Client: Let's begin with the surface the nanobody covers on this bacterial copper-binding protein. What is it like, and what are the two starting sequences?
Target: MKVNQLSALALAVCLGGFAQGAMAHALKCGDLNVAHPYAMPTLAGSKVGAAYFIAIKNNGKEADQLVGAKSDVASSVEIHEMSLDNNVMKMRAVPEVQLPAGYEVTFKHGQANGYHLMLIDLKKPLKQGDKFPVTLKFNRAGECQADVWVEAPKPDAHKH
Starting nanobody: QVQLQESGGGLVQAGGSLRLSCAASGSISSLDLMGWYRQAPGKEREFVATIIGFFPMDYADSVKGRFTISRDNAKNTVYLQMNSLKPEDTAVYYCAVNKVTGPGSTDDESYWGQGTQVTVSS

This is the structural model for those sequences.
């Protein structure tokens, strides 16, 4: 007479490795890891664009700061911070972004607080599939060139 | 100075759609945030969606996949397409422009419309 033994040890680990395509685009800049530089396509006639990273992680033992950026695709590049302040979305230009040792700072598009690069006075529209360089200036790591990929954002509203 | 006028609100059955419009006039830069907010009775005003120039667009989690913000290139007009409406979407919807501030600037300039009522019945 046997007791039900439902010991189905299915160790089929289907990892959700559905990360496709360009997730391998990270840049090392001294002790900094600049993950996945990207920008969104612009409409014809747009004078502004935005560039993002998934994150900037400081793997070093000392703090750093992002203090500037430039690119030939625009007349200037500003560092902007978005924040939700008392339920109102605000945006301001900032002179620098702190990068504490051992921490990761968000530069991606989406909700909540975050930083991005604003491309001001674009010389041409940004088209899907384009790539362009951006020079990042860090106080400690110095100047580093990131290759920014122009790609439409992935839809993240599949579940609803 | 900026002036904003919302339109397109009304009464709609659950599962229905509405399109809100916000006509903006005055000095608006392509760097300024334009967006939609809503306030239900007895609740604080909440963020719904925002657009910068013609990109990037952010949405509140409660409306992702159902609402779409867009902007007319030739006019300073921002739209909110609302699909699959639910009774909990019932609120006054406000259009806003939030001017980008620079380093050393103390201005935090927000301009608001008077709002348009959206009522979703079951």

Consultant: It is mostly a face of β-strands, rich in methionine and valine, bordered by loops. The greasy centre includes the target's V48, M82, M89, M91 and M118. Charge comes from the target's E78 and K90, and one loop offers L43 and S46. Numbering runs sequentially along each chain, so it isn't a standard antibody scheme.

In the starting nanobody, L31 and L33 of CDR1 lie on the greasy strands. CDR2 reaches the L43–S46 loop through F54, and CDR3 runs beside M91 and A93. The framework helps too: Y37, F47 and W112 rest on V88, M89 or L84, while E44 and R45 hydrogen-bond to N87.

Both the structures and the outcomes we discuss are computer estimates derived from predicted interfaces; nothing here has been measured.

Client: The first trial is L33I. The binder's L33, in CDR1, packs against the target's M89, K90 and M91. Is this variant predicted to improve on the starting design?

Consultant: No, it is a predicted step backward, so the starting design remains the current lead. I33 keeps K90 and M91 but loses M89, which the binder's T50 now touches instead. The two side chains match in size and greasiness, so their different branching is the likely cause, though the contacts alone don't settle it.

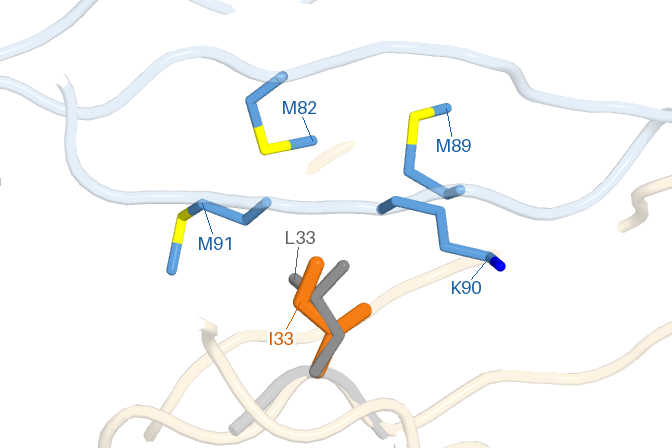
Close-up of L33I, with the old side chain in gray, the new one in orange and the target's M82, M89, K90 and M91 in blue. These views use one predicted model apiece and draw its polar contacts as dashes; only those that persist from model to model count as bonds in the text.

Client: Next, three mutations together: S30A in CDR1, with N98D and V100T in CDR3. S30 only grazes the target's V48, N98 hydrogen-bonds to the backbone of M89, and V100 packs on M91. Would they likely compromise the binder's hold?

Consultant: Yes, the predicted hold is weaker, and the current lead stands. A30 still only grazes V48. D98 exchanges the hydrogen bond for a salt bridge with K90, while T100 makes only slight contact with H80 and M91. T101 also loses its backbone hydrogen bond with M91. A more polar residue at 100 probably suits greasy M91 less well, but the three changes can't be separated.

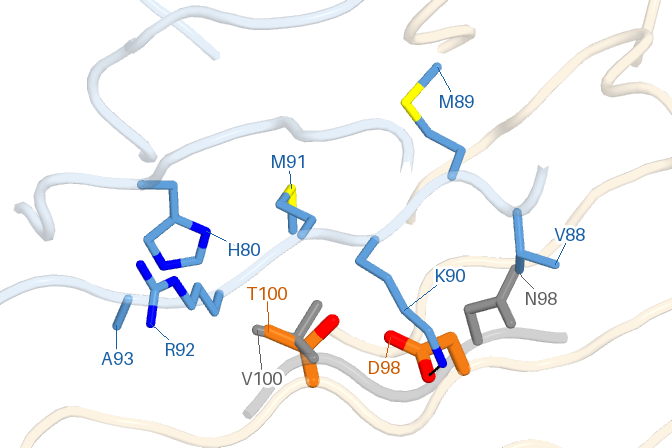
Close-up of N98D and V100T beside the target's H80, V88, M89, K90, M91, R92 and A93.

Client: Now L33I returns with F54H in CDR2 and D108S in CDR3. F54 packs on the target's L43 and S46. D108 forms a salt bridge with K90 but also sits near D85, a like charge. Does this trial show enhanced predicted affinity?

Consultant: No, it is predicted to be diminished, and the lead is unchanged. I33 touches M82, M89, K90 and M91 this time. H54 keeps L43 but loses S46, and S108 merely brushes K90. Losing the charge pairing with K90 may contribute, but no single mutation can be blamed.

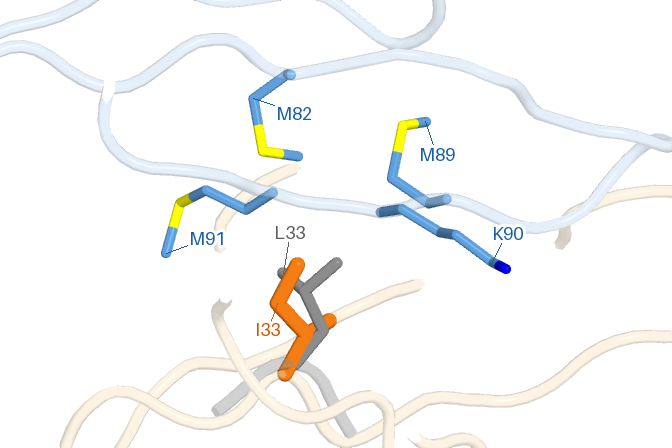
Close-up of L33I from the triple mutant, with the target's M82, M89, K90 and M91.

Client: The next trial joins S30Y in CDR1 to P103I in CDR3. S30 barely meets the target's V48, while P103 packs on A93. Predicted gain, loss or no change?

Consultant: No change is predicted, so neither mutation is carried forward. Y30 now packs on S46 and V48, and I103 extends from A93 to V94 and P95. The larger side chains do find more surface, yet the contacts don't explain why this brings no predicted benefit.

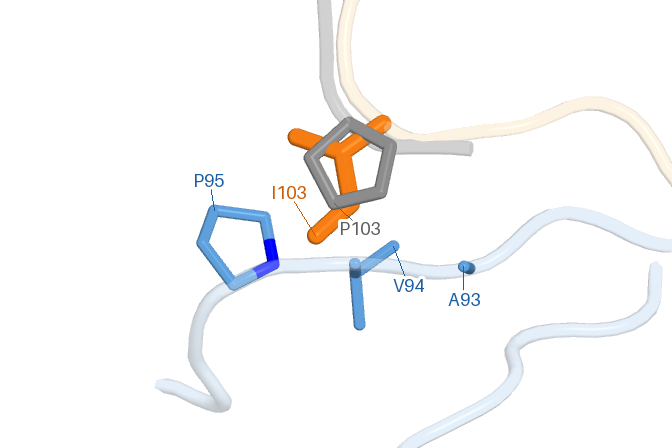
Close-up of P103I near the target's A93, V94 and P95.

Client: Then a CDR3 trial: N98V, T101A and P103A. N98 hydrogen-bonds to M89's backbone, T101 shares backbone hydrogen bonds with the target's M91 and A93, and P103 packs on A93. Does this leave the predicted affinity intact?

Consultant: No, predicted affinity drops sharply, and the lead stays put. The model can't place this variant reliably, so there are no new contacts to interpret. V98 can't make the side-chain hydrogen bond that N98 made, which may matter, but the three effects remain entangled.

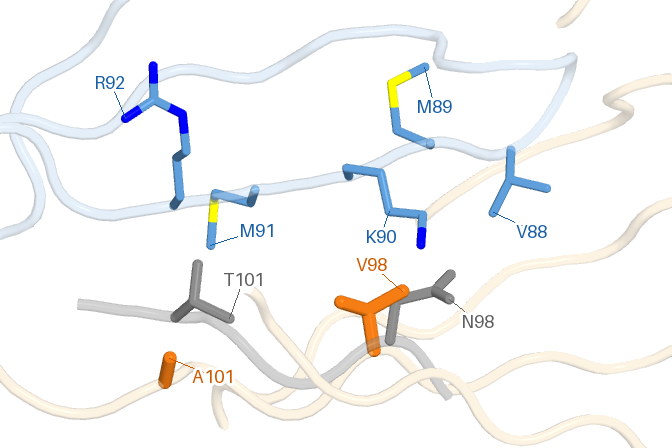
Close-up of N98V and T101A, laid onto the earlier design's pose, with the target's V88, M89, K90, M91 and R92.

Client: Back to CDR1, with S30I and L33E together. S30 still only grazes V48, and L33 lies on M89, K90 and M91. Is the pair predicted to improve on the current lead?

Consultant: No, it is a large predicted step backward, and the lead is kept. Again the placement is too uncertain to support a reading of contacts. The likelier culprit is L33E, which puts a negative charge where a greasy side chain met two methionines, but this trial doesn't isolate it.

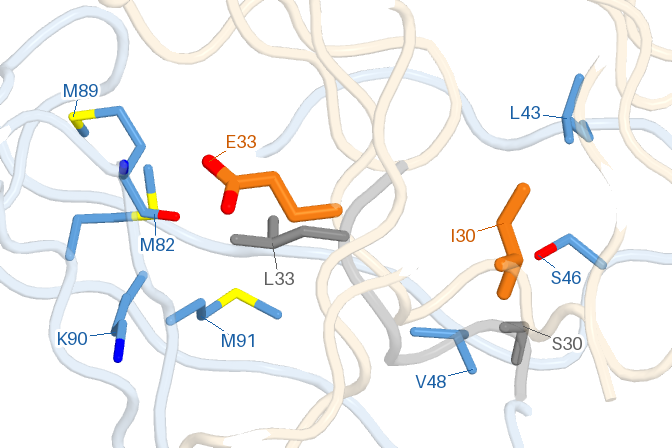
Close-up of S30I and L33E, with the target's L43, S46, V48, M82, M89, K90 and M91.

Client: The next trial pairs F54S in CDR2 with G102R in CDR3. F54 packs on L43 and S46, while G102 just touches the target's A93. Would this likely compromise the hold?

Consultant: Unlikely; the hold is predicted to tighten, and this double mutant becomes the current lead. S54 keeps L43 but gives up S46. R102 forms a salt bridge with the target's E78, an attraction of opposite charges that probably helps, although F54S came with it and the credit can't be divided.

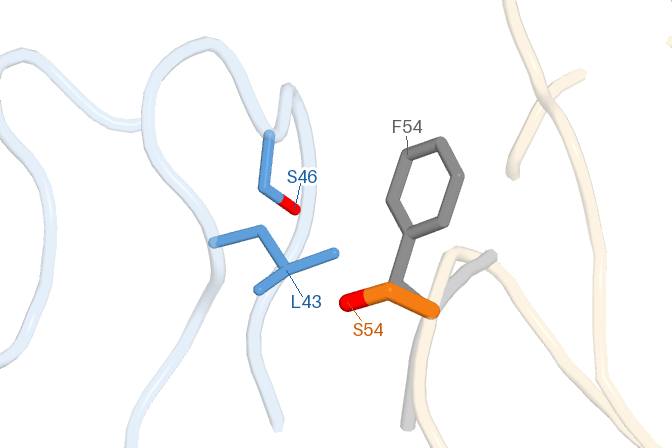
Close-up of F54S beside the target's L43 and S46.

Client: On that new lead, consider L33F with N98I. L33 packs on M89, K90 and M91, and N98 hydrogen-bonds to M89's backbone. Does the variant show enhanced predicted affinity?

Consultant: No, it is predicted to be comparable, so the lead doesn't change. F33 covers the same three target residues. I98 loses the hydrogen bond and only lightly touches V88, M89 and K90, while S110 loses its hydrogen bond to K90. The contacts don't show what offsets those losses.

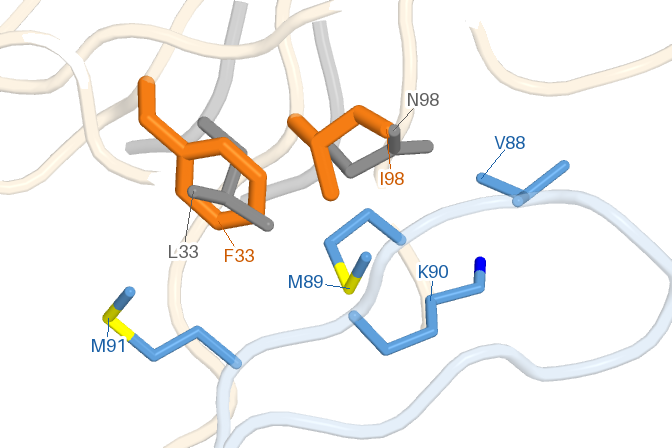
Close-up of L33F and N98I, with the target's V88, M89, K90 and M91.

Client: Next comes S54N alone, in CDR2. In the current lead, S54 packs on the target's L43. Predicted gain, loss or no change?

Consultant: A gain is predicted, and S54N joins the lead. N54 both packs on S46 and hydrogen-bonds to it. Nearby, F55 picks up T42 and G49, although I52 loses M118. A longer polar side chain probably suits this polar spot on the loop better than serine does.

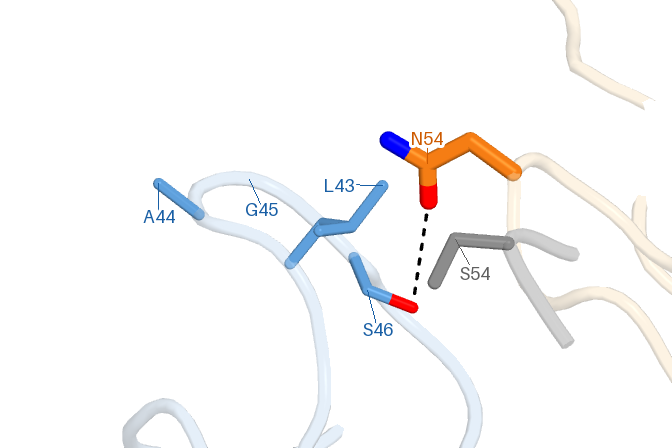
Close-up of S54N, with the target's L43, A44, G45 and S46.

Client: P103I now returns by itself. P103 packs on the target's A93. Does the mutation leave predicted affinity intact?

Consultant: Yes, it is predicted to stay about the same, and P103 remains in the lead. I103 again reaches A93, V94 and P95. The added greasy contact seems to be worth little here, for reasons the contacts don't reveal.

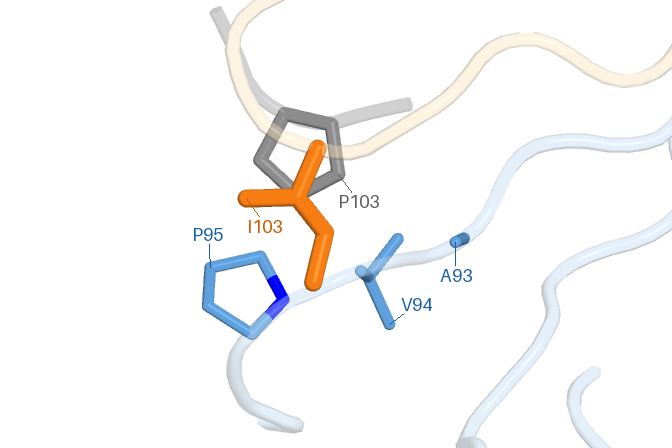
Close-up of P103I on its own, with the target's A93, V94 and P95.

Client: Another triple: L33F, N98R and R102G. L33 packs on M89, K90 and M91, N98 hydrogen-bonds to M89's backbone, and R102 has its salt bridge with E78. Is this predicted to improve on the current lead?

Consultant: No, it is predicted to be far worse, and the lead stays. The model gives no dependable placement. G102 has no charge to pair with E78, and R98 brings a positive charge near the target's K90. Either could plausibly hurt, but the trial can't say which does.

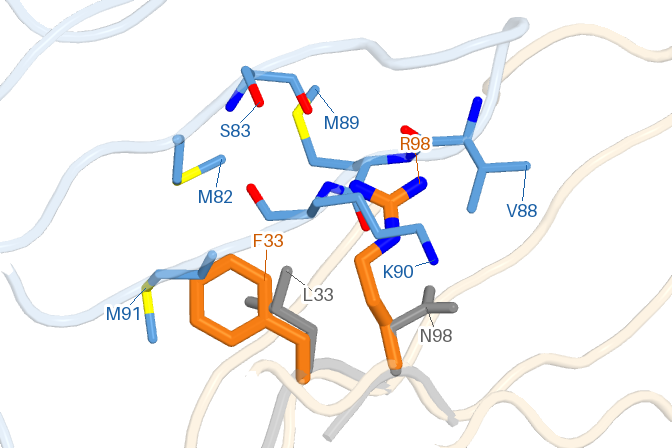
Close-up of L33F and N98R, laid onto the earlier design's pose, with the target's M82, S83, V88, M89, K90 and M91.

Client: Now S30I in CDR1, D58I in CDR2 and S110D in CDR3. S30 grazes V48; D58 lightly touches M82, M89, G110 and Q111; S110 hydrogen-bonds to the target's K90. Would these likely compromise the hold?

Consultant: Unlikely; a tighter hold is predicted, and all three enter the current lead. I30 packs on V48, I58 packs on M82, M89 and G110, and D110 forms a salt bridge with K90. There are small losses around I52 and M57. Greasy residues now meet greasy ones and opposite charges pair, which probably helps, though the shares are unknown.

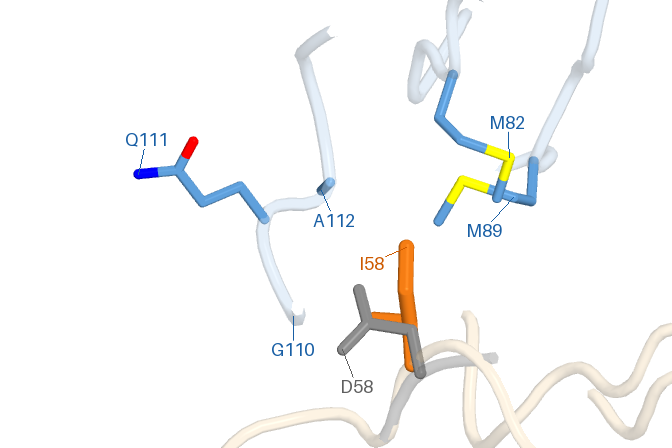
Close-up of D58I, with the target's M82, M89, G110, Q111 and A112.

Client: On this lead, try M57I in CDR2 with V100Y in CDR3. M57 packs on the target's H116, and V100 on M91. Does the pair show enhanced predicted affinity?

Consultant: No, it is predicted to be diminished, and the lead holds. I57 moves from H116 to M82. Y100 packs on E78 and hydrogen-bonds to it, but V100's contact with M91 is gone. L31 also loses M118, and both L33 and I58 lose M82. Thinner greasy contact probably outweighs the new polar one, without showing which mutation is responsible.

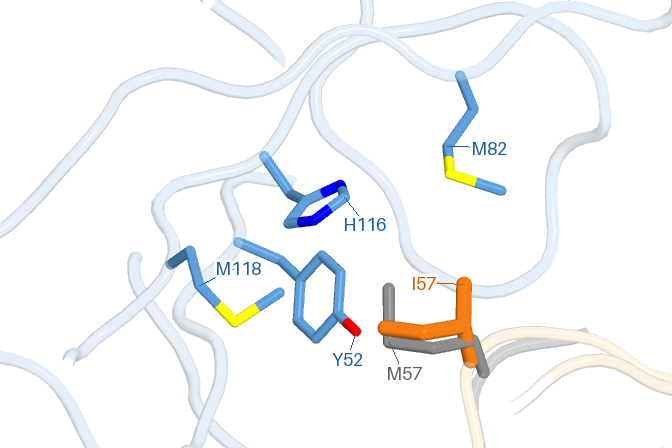
Close-up of M57I, with the target's Y52, M82, H116 and M118.

Client: Then L31I in CDR1 with D108Y in CDR3. L31 packs on the target's M118 and I120, while D108 now barely meets K90. Predicted gain, loss or no change?

Consultant: No change is predicted, so the lead keeps L31 and D108. I31 holds I120 but loses M118, while Y108 packs on K90. One contact lost and one gained may roughly cancel, though that is only an inference.

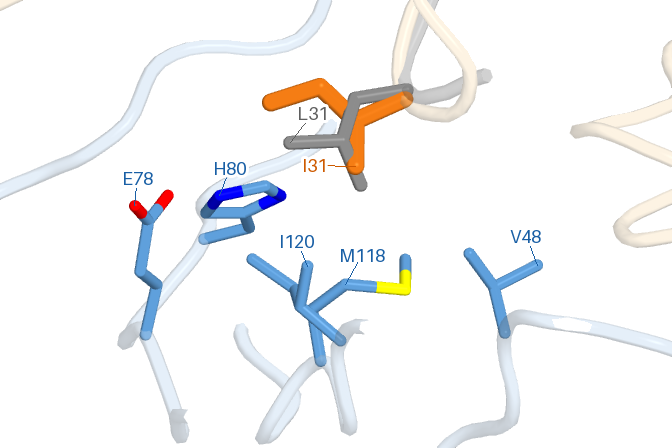
Close-up of L31I, with the target's V48, E78, H80, M118 and I120.

Client: And I58L in CDR2 with V100M in CDR3? I58 packs on M82, M89 and G110, and V100 on M91. Does this leave predicted affinity intact?

Consultant: Yes, it is predicted to be intact, with no reason to replace the lead. L58 adds Q111 and A112, M100 adds R92, and L33 loses M82. All these side chains are greasy, so the swaps probably preserve the character of the contact.

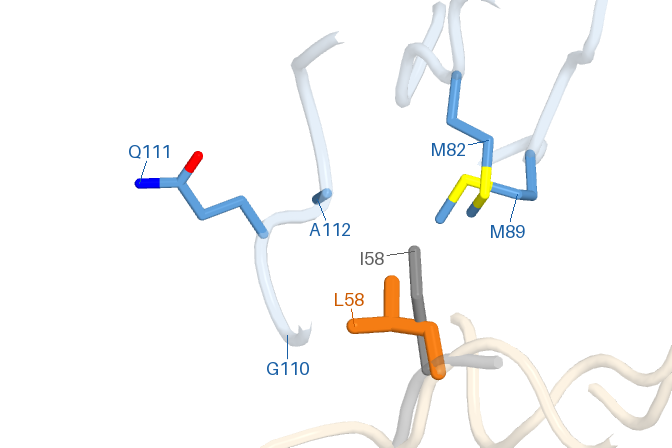
Close-up of I58L, with the target's M82, M89, G110, Q111 and A112.

Client: Which design finishes as the overall best, then?

Consultant: The one carrying S30I, F54N, D58I, G102R and S110D, predicted to be far better than the start.
Final nanobody: QVQLQESGGGLVQAGGSLRLSCAASGSISILDLMGWYRQAPGKEREFVATIIGNFPMIYADSVKGRFTISRDNAKNTVYLQMNSLKPEDTAVYYCAVNKVTRPGSTDDEDYWGQGTQVTVSS

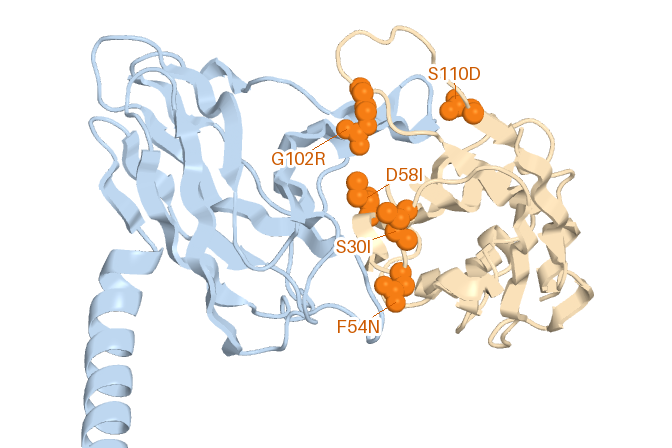
The whole final complex, with the target in pale blue, the nanobody in pale orange and the side chains that differ from the start as orange spheres.

Client: So what does this target want from a binder?

Consultant: The predictions favor a greasy core with charges matched around it. At 33, facing M89 and M91, leucine is the safest choice: isoleucine alone is predicted to be worse, phenylalanine held level in one pairing, and glutamate appeared only in a sharp loss. At 58, isoleucine or leucine suits M82 and M89. At 100, valine or methionine suits M91, while threonine and tyrosine appeared only in losing combinations.

For charge, an arginine at 102 facing E78 and an acid at 110 facing K90 both look favorable, though each arrived alongside other mutations. At 54, asparagine is the clearest single gain, meeting S46 on the loop.

Some positions look tolerant or unsettled. Isoleucine at 103 adds contacts without predicted benefit. At 98, losing asparagine's hydrogen bond was tolerated once, beside L33F, but the other replacements all came in losing groups. The framework contacts with V88, M89 and N87 were never varied, so keeping them is simply the cautious choice.

What to avoid, on these predictions, is a charge set into the methionine-rich centre, a charge facing its own kind, or extra bulk added merely to touch more surface.